The target is the TadE-like protein of Actinophytocola oryzae: MLVLGLSLSALSAAIAQVHCIDAAREAARLTAQGDPDRGIAAATEIAPKNAEININMTGEHIEVEVHATPPNTLLPGLHLHAKAVAIREPNGPSG

The starting antibody Fv, with chains prefixed H: and L: and numbered sequentially (unprefixed residues are the target's): VH: EVQLQQSGTVLARPGTSVKMSCKASGYTFTKYILHWVKQRPGQGLEWIGSILPKKDKVNYKQKFKGKAKLTAVTSASTAYMEVNSLTNEDSAVYYCTRAGLRSSFEYWGQGTLVTVSA VL: DIQMTQTTSSLSASLGDRVTIGCRASQDIGNALNWYQQKPDGAVRLLIYYTDSLASGVPSRFSGSGSGTHFSLTISNLEQEDIGTYFCHQYNNMIRTFGSGTKLEIK

Modelled complex:
Amino acid sequence: MLVLGLSLSALSAAIAQVHCIDAAREAARLTAQGDPDRGIAAATEIAPKNAEININMTGEHIEVEVHATPPNTLLPGLHLHAKAVAIREPNGPSG
Amino acid sequence: EVQLQQSGTVLARPGTSVKMSCKASGYTFTKYILHWVKQRPGQGLEWIGSILPKKDKVNYKQKFKGKAKLTAVTSASTAYMEVNSLTNEDSAVYYCTRAGLRSSFEYWGQGTLVTVSA
Amino acid sequence: DIQMTQTTSSLSASLGDRVTIGCRASQDIGNALNWYQQKPDGAVRLLIYYTDSLASGVPSRFSGSGSGTHFSLTISNLEQEDIGTYFCHQYNNMIRTFGSGTKLEIK
Repeated sequence: MLVLGLSLSALSAAIAQVHCIDAAREAARLTAQGDPDRGIAAATEIAPKNAEININMTGEHIEVEVHATPPNTLLPGLHLHAKAVAIREPNGPSG
Repeated sequence: EVQLQQSGTVLARPGTSVKMSCKASGYTFTKYILHWVKQRPGQGLEWIGSILPKKDKVNYKQKFKGKAKLTAVTSASTAYMEVNSLTNEDSAVYYCTRAGLRSSFEYWGQGTLVTVSA
Repeated sequence: DIQMTQTTSSLSASLGDRVTIGCRASQDIGNALNWYQQKPDGAVRLLIYYTDSLASGVPSRFSGSGSGTHFSLTISNLEQEDIGTYFCHQYNNMIRTFGSGTKLEIK
């Protein structure tokens, strides 16, 4: 009973971590194309429901951080974190 | 074409609340963030906050937390803002706006004038 | 919060003039800056995004420049329809802020 519950919690946390990584990467990609609002929207669809998504831009560098807690965890204090970086794409006529 | 149609002028008494609307058309309402902007008479523009309609995910400028409440009804493609505990400082034109390409505020509603007077 | 400063609150110029409106950020915002025009009737439109990219339908006499903390909007060959108030706006993080605006009048 307890071993099965703990194993399912660990699997759920691992799946949530993958979603955090994918969310961070997608937000970074869209922000690099010059659309951080679309980046936030897309990342929110991918990330766990409780995820906090932060985009910060410094010059041409983009940094996205995603923070979440795993759902229904038997592992208190476990925090999920993903970070993605990108460089802003040029905005020109040739696209 | 993208259009944001806002509700009409409101005359309100101090201490009451007002709920204004922003009806969106010409795009997929749930896929884009809507922003709200305040402008007091003779003053500049001030960002209030934003909402992602599909997830009801909201962000507020700190001074508007607890003062403004952003909601959305996806079936009606309509966003709402409620401003509570009205004072004279809340007399303003309120705009809704949606980002275009590159998160610029390319699409603006016509504004809702709120006048608070005793 | 990132403060945006437009030190010139109003500006008066003649038709055909070149006008420059400045905007300063309280910290480095890279090129994450837009310019808006608000007409006297209250209508707001986007002029420039990403510091120097012209929005759709905006005349080429409008141009933007700058980076980091100092930015400017230039209107060449001023026309009557350019009357209005011009705002800079930063989007370097999730909290948006605007400059206080520069009102442009035609003599």

All structures and binding outcomes here are computed predictions, not measurements.

Round 1. Would the antibody be predicted to bind better or worse after H:K54L/H:R102Y/L:Y91T?

Result: Neither, it should be similar, so the starting design remains the parent sequence. In CDR-H2, H:Leu54 still packs against Glu45 but cannot form lysine's salt bridge. In CDR-H3, H:Tyr102 loses arginine's hydrogen bond to Asn91, while in CDR-L3, L:Thr91 gives up tyrosine's packing on Pro36 and Met57. The contacts do not explain why these losses are tolerated.

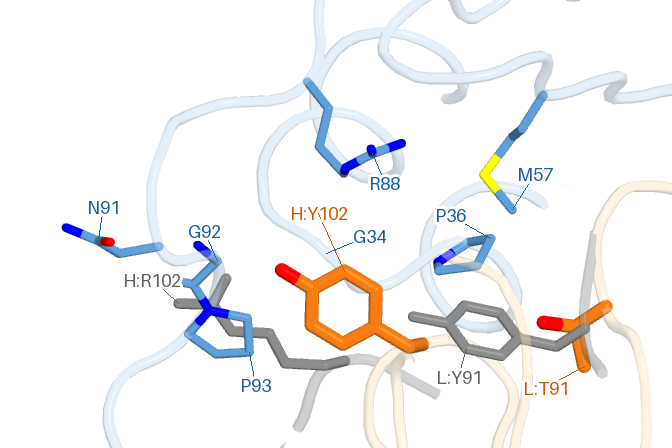
H:R102Y and L:Y91T near Gly34, Pro36, Met57 and Asn91, with old side chains gray, new ones orange and target residues blue. Throughout, dashed lines are the polar contacts of just the one model drawn; only those that persist from model to model count as bonds in the text.

Round 2. What happens to predicted binding when the antibody carries H:I33V/H:K55R/H:K57R?

Result: It improves greatly, and this becomes the parent sequence. In CDR-H2, H:Arg57 keeps lysine's contacts with Thr44 and the Ala51 backbone, adding a hydrogen bond to Thr44 and packing on Ile40 and Ile53. Arginine's broad, donor-rich tip plausibly suits this mixed surface. H:Arg55 trades Glu45 for Lys49, and the smaller H:Val33 in CDR-H1 keeps Asp37 but releases Ile40. The pose also shifts, so no single mutation can be credited.

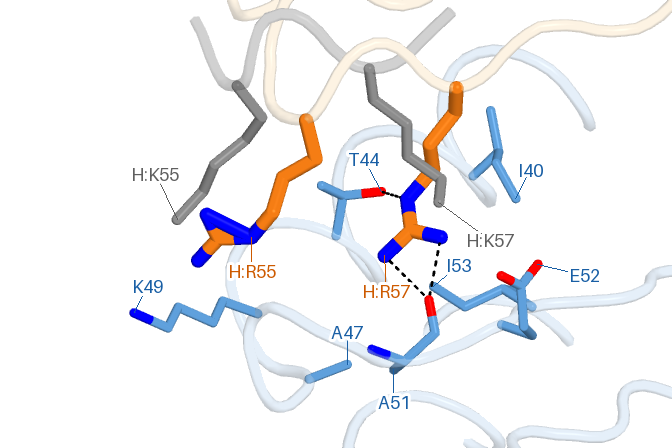
H:K57R and H:K55R beside Ile40, Thr44, Lys49, Ala51 and Ile53.

Round 3. True or false: H:G100D is predicted to outperform the parent sequence.

Result: False, it would underperform. Glycine and aspartate both only graze Asp35 from CDR-H3, so the contacts give no explanation. Added negative charge near Asp35, or lost loop flexibility, may be responsible.

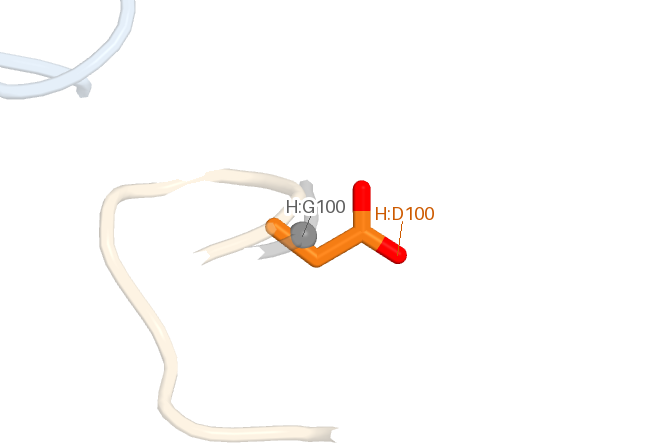
H:G100D, with no target residue close enough to be drawn.

Round 4. Is the H:R57E variant a weaker or stronger predicted partner?

Result: Much weaker, it appears. Glutamate loses the hydrogen bonds to Thr44 and Ala51 and only brushes Ile40 and Ile53. New backbone hydrogen bonds from H:Arg55 do not compensate. The site probably wants a long hydrogen-bond donor, whereas glutamate is shorter and an acceptor.

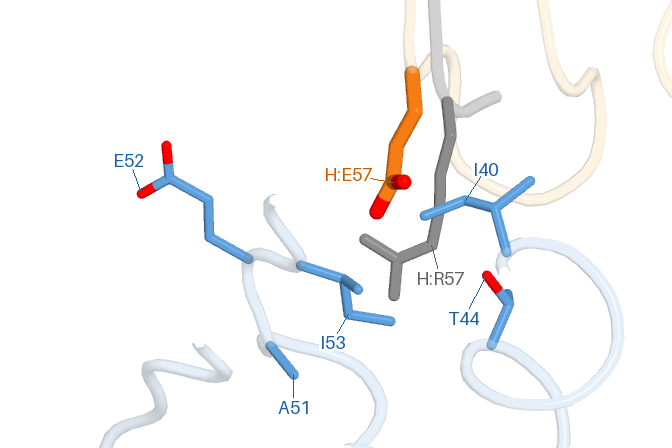
H:R57E beside Ile40, Thr44, Ala51, Glu52 and Ile53.

Round 5. Would predicted binding be better or worse after L:G30Y?

Result: Better, and the mutation is carried forward. Glycine in CDR-L1 hardly reaches Arg88, whereas tyrosine packs against Gly59, Glu60 and Arg88. The ring likely fills unused space against these target loops. L:Asn92 also gains a hydrogen bond to Arg88, and L:Met94 packs on Pro36.

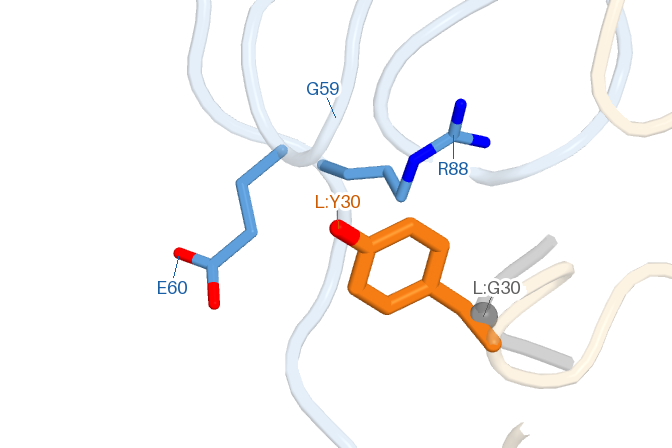
L:G30Y beside Gly59, Glu60 and Arg88.

Round 6. What happens to predicted binding with L:Y91T/L:N93S?

Result: It improves, giving a new parent sequence. L:Thr91 gives up tyrosine's packing on Pro36 and its hydrogen bond to the Gly34 backbone, while L:Ser93, like asparagine, only skims Met57. L:Tyr50 in CDR-L2 gains a hydrogen bond to the Gln33 backbone. A smaller CDR-L3 surface may let neighbours settle better, but the two mutations' effects cannot be separated.

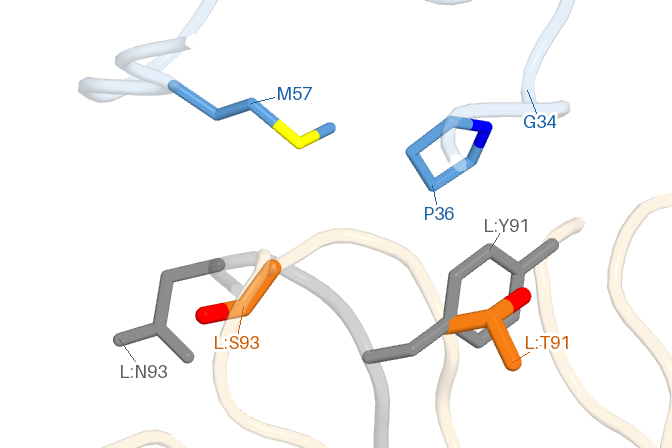
L:Y91T and L:N93S near Gly34, Pro36 and Met57.

Round 7. True or false: L:Y30G/L:T91Y would beat the parent sequence in predicted binding.

Result: False, it would fall behind. L:Tyr91 regains its Gly34 and Pro36 contacts, but L:Gly30 loses the packing on Glu60 and Arg88, and L:Tyr50 lets go of Gln33. This fits the benefit of L:Tyr30 in round 5, although either reversal could contribute.

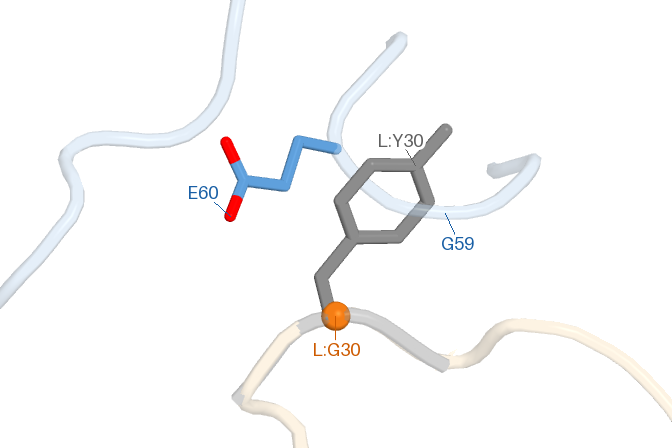
L:Y30G near Gly59 and Glu60, with the old binder laid onto the new pose.

Round 8. Is H:V33I/L:N31R/L:A32L expected to make a weaker or stronger partner?

Result: Weaker, it appears. H:Ile33 reaches Ile40 again as H:Arg57 loses it, hinting that they compete for space. In CDR-L1, L:Arg31 still packs on Asn91 but loses the backbone hydrogen bond to it. L:Leu32 packs on Gly34 and Arg88, which alanine scarcely reached, while L:Tyr50 loses Gln33. The added bulk seems to displace existing contacts.

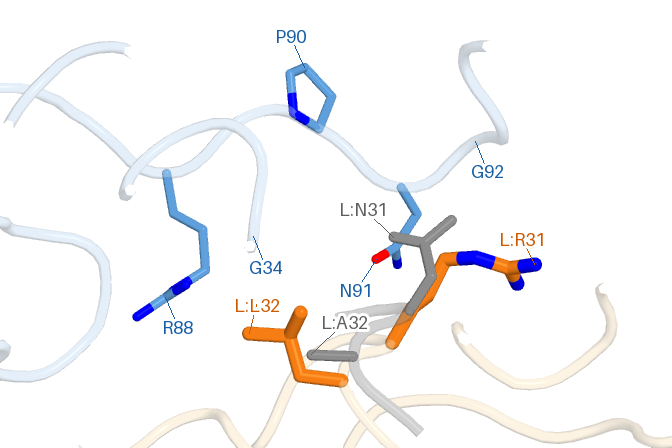
L:N31R and L:A32L beside Gly34, Arg88 and Asn91.

Round 9. Should the antibody bind better or worse in the model after H:R57S/L:Y30K?

Result: Worse, apparently. H:Ser57 is too short to keep any of arginine's contacts. L:Lys30 replaces the ring with a salt bridge to Glu60 and packing on Arg88 and Pro90, but L:Asp28 now lies near the like-charged Glu60. Round 4 makes the loss of H:Arg57 a likely cause, though lysine is not tested alone.

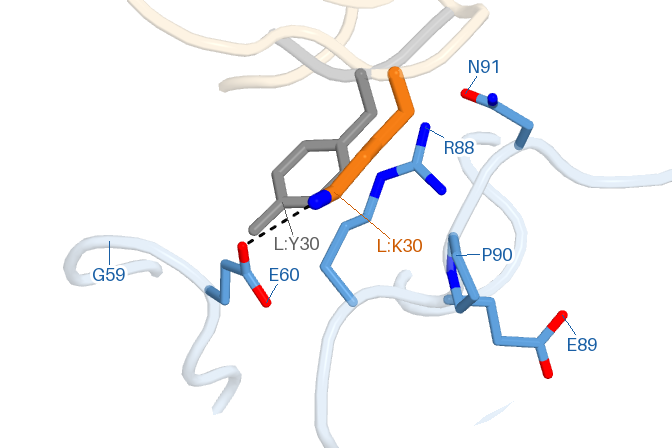
L:Y30K beside Glu60, Arg88 and Pro90.

Round 10. What does H:K54G/H:S103Y/L:T91V do to predicted binding?

Result: It deteriorates sharply. H:Gly54 loses the Glu45 salt bridge and Thr44 packing. In CDR-H3, H:Ser103 hydrogen-bonds to Asp35 and the Asp37 backbone; tyrosine abandons both and reaches toward Thr31, Gly34, Met57 and Arg88 in a shifted pose. L:Val91, like threonine, makes only glancing contact. The lost polar anchors probably outweigh the new packing.

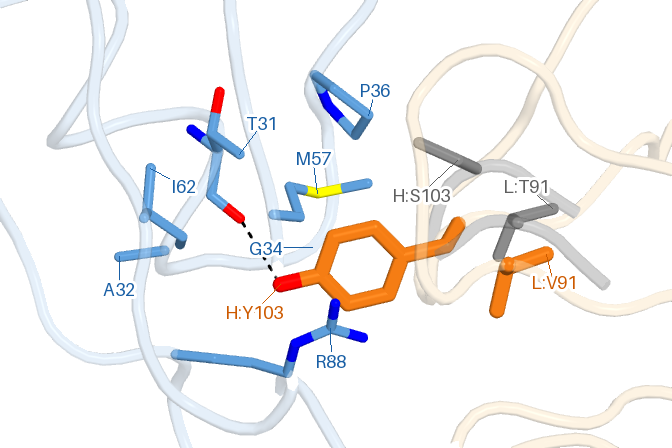
H:S103Y and L:T91V near Thr31, Gly34, Pro36, Met57 and Arg88, with the old binder laid onto the new pose.

Round 11. True or false: H:S103R is predicted to outperform the parent sequence.

Result: False, it would underperform badly, and the complex cannot be placed reliably. Arginine might seem a good match for Asp35 and Asp37, but serine nestles against Pro36 between them, probably leaving no room for a long side chain.

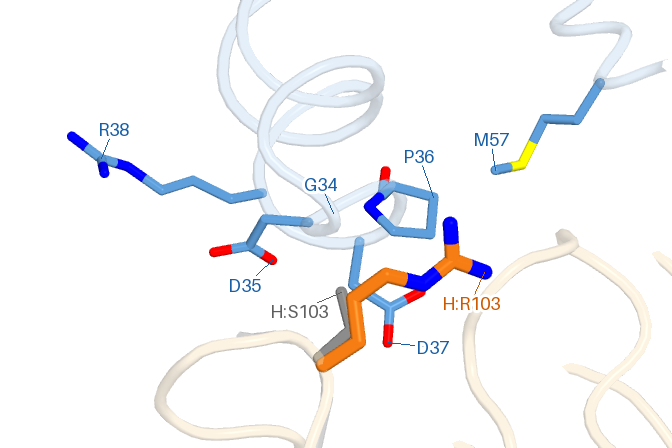
H:S103R near Asp35, Pro36 and Asp37, with the variant laid onto the earlier design's pose.

Round 12. Is L:A32S/L:S93Y/L:R96G a weaker or stronger partner in the prediction?

Result: Far weaker, it appears. L:Ser32 gains a hydrogen bond to Arg88, and L:Tyr93 remains marginal, brushing Met57 and Thr58. L:Gly96 removes the CDR-L3 salt bridge to Asp37. The pose shifts, H:Ala99 leaves Asp37, and H:Arg102 approaches the like-charged Arg88. Losing the charge partner of Asp37 is a plausible cause, but is not isolated.

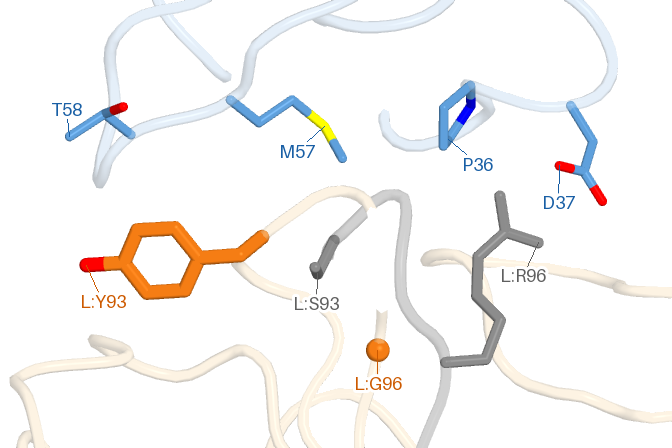
L:S93Y and L:R96G near Pro36, Asp37, Met57 and Thr58.

Round 13. Would predicted binding be better or worse after L:T91K?

Result: Worse, apparently. Lysine hydrogen-bonds to the Gly34 backbone, which threonine only grazes, while H:Arg102 loses its bond to Gln33. As with tyrosine here, reaching Gly34 brings no evident benefit, perhaps because a large side chain disturbs its neighbours.

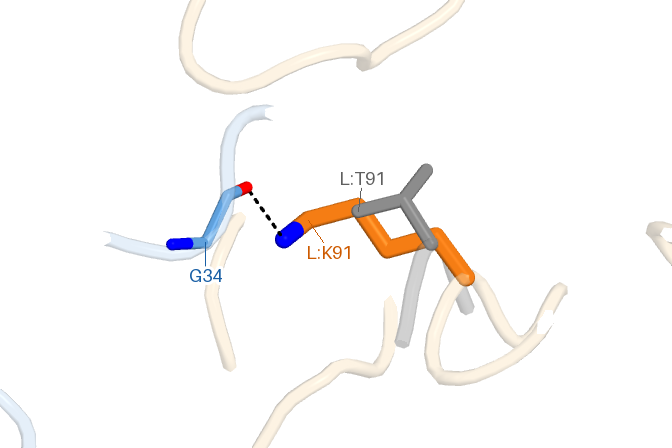
L:T91K beside Gly34.

Round 14. What happens to predicted binding with L:Y30W?

Result: It probably stays level, so tyrosine is retained. Tryptophan keeps the packing on Glu60 and Arg88 and extends it to Gly59 and Pro90. Either aromatic side chain seems to cover the useful surface.

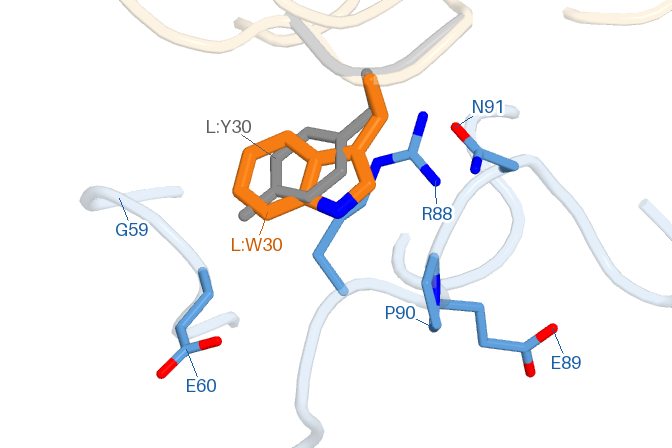
L:Y30W beside Gly59, Glu60, Arg88 and Pro90.

Round 15. True or false: H:S103I would beat the parent sequence in predicted binding.

Result: False, it would fall far behind. Isoleucine holds no stable contact where serine engaged Asp35, Pro36 and Asp37, and H:Ala99 also loses Asp37. A branched, nonpolar side chain lacks serine's hydroxyl and probably crowds this polar site.

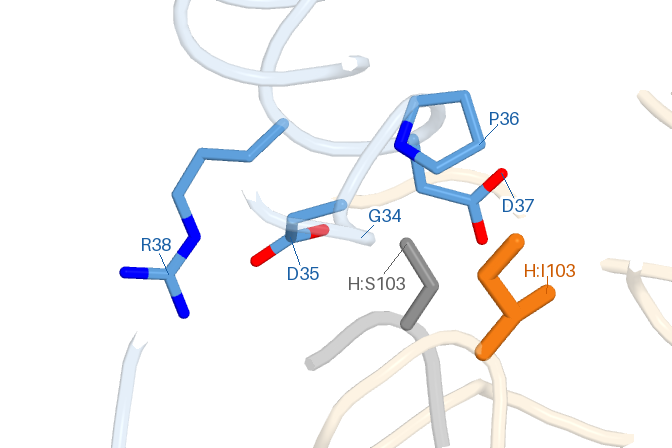
H:S103I near Asp35, Pro36 and Asp37.

Round 16. Is H:S103K/L:S93W expected to make a weaker or stronger partner?

Result: Much weaker, with no dependable pose from which to read new contacts. L:Ser93 was marginal, whereas H:Ser103 was closely hydrogen-bonded. Rounds 11 and 15 point toward crowding by H:Lys103, although tryptophan may contribute.

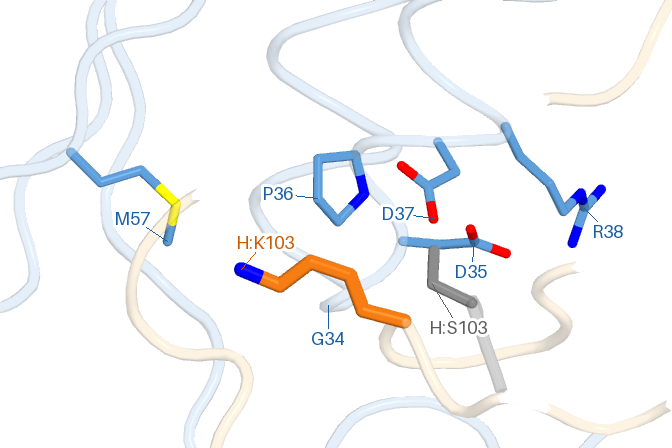
H:S103K near Asp35, Pro36 and Asp37.

Round 17. Would the antibody be predicted to bind better or worse after H:R102F?

Result: Neither, it should be similar, and arginine stays. The hydrogen bond to the Gln33 backbone gives way to one from phenylalanine's own backbone to Asp35, and L:Tyr30 loses Glu60. Together with round 1, this suggests that positive charge is dispensable here.

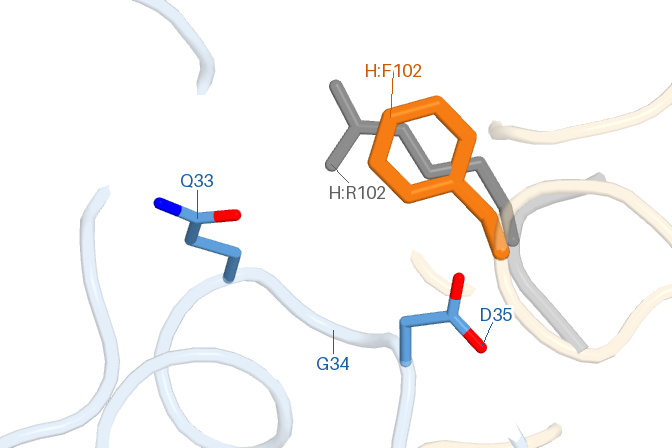
H:R102F beside Gln33, Gly34 and Asp35.

The best design is the parent sequence from round 6, carrying H:I33V/H:K55R/H:K57R/L:G30Y/L:Y91T/L:N93S. Its interface is confidently modelled, and it is predicted to bind far better than the starting design: VH: EVQLQQSGTVLARPGTSVKMSCKASGYTFTKYVLHWVKQRPGQGLEWIGSILPKRDRVNYKQKFKGKAKLTAVTSASTAYMEVNSLTNEDSAVYYCTRAGLRSSFEYWGQGTLVTVSA VL: DIQMTQTTSSLSASLGDRVTIGCRASQDIYNALNWYQQKPDGAVRLLIYYTDSLASGVPSRFSGSGSGTHFSLTISNLEQEDIGTYFCHQTNSMIRTFGSGTKLEIK

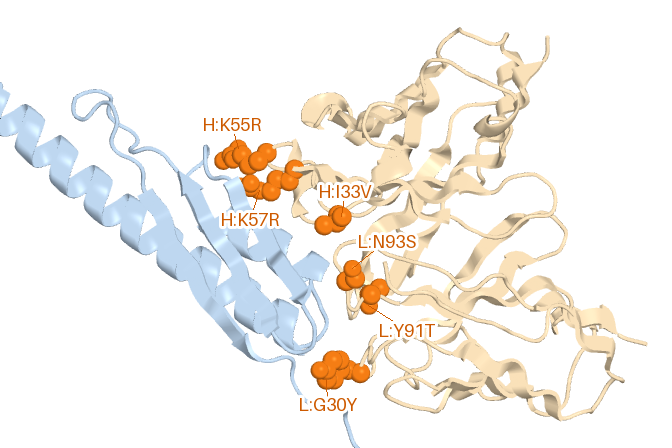
The final complex, with the target pale blue, the binder pale orange and side chains that differ from the start as orange spheres.

The predictions favor a close polar fit around the target's Asp35, Pro36 and Asp37. Keep the small hydroxyl side chain of H:Ser103, along with H:His35 and L:Arg96, which give Asp37 a hydrogen bond and a salt bridge. Along the target helix bearing Ile40, Thr44 and Glu45, they favor long, basic CDR-H2 side chains, with the clearest evidence for H:Arg57. Against Glu60 and Arg88, they favor tyrosine or tryptophan at L:30.

The compact H:Val33, L:Thr91 and L:Ser93 belong to the preferred combination, though their individual benefits are unresolved, and H:102 tolerates an aromatic ring. The predictions argue against larger residues at H:103, even positively charged ones, against acidic residues at H:57 or H:100, and against lysine at L:91. On this target, a new contact is a poor trade when it disturbs the hydrogen bonds already in place.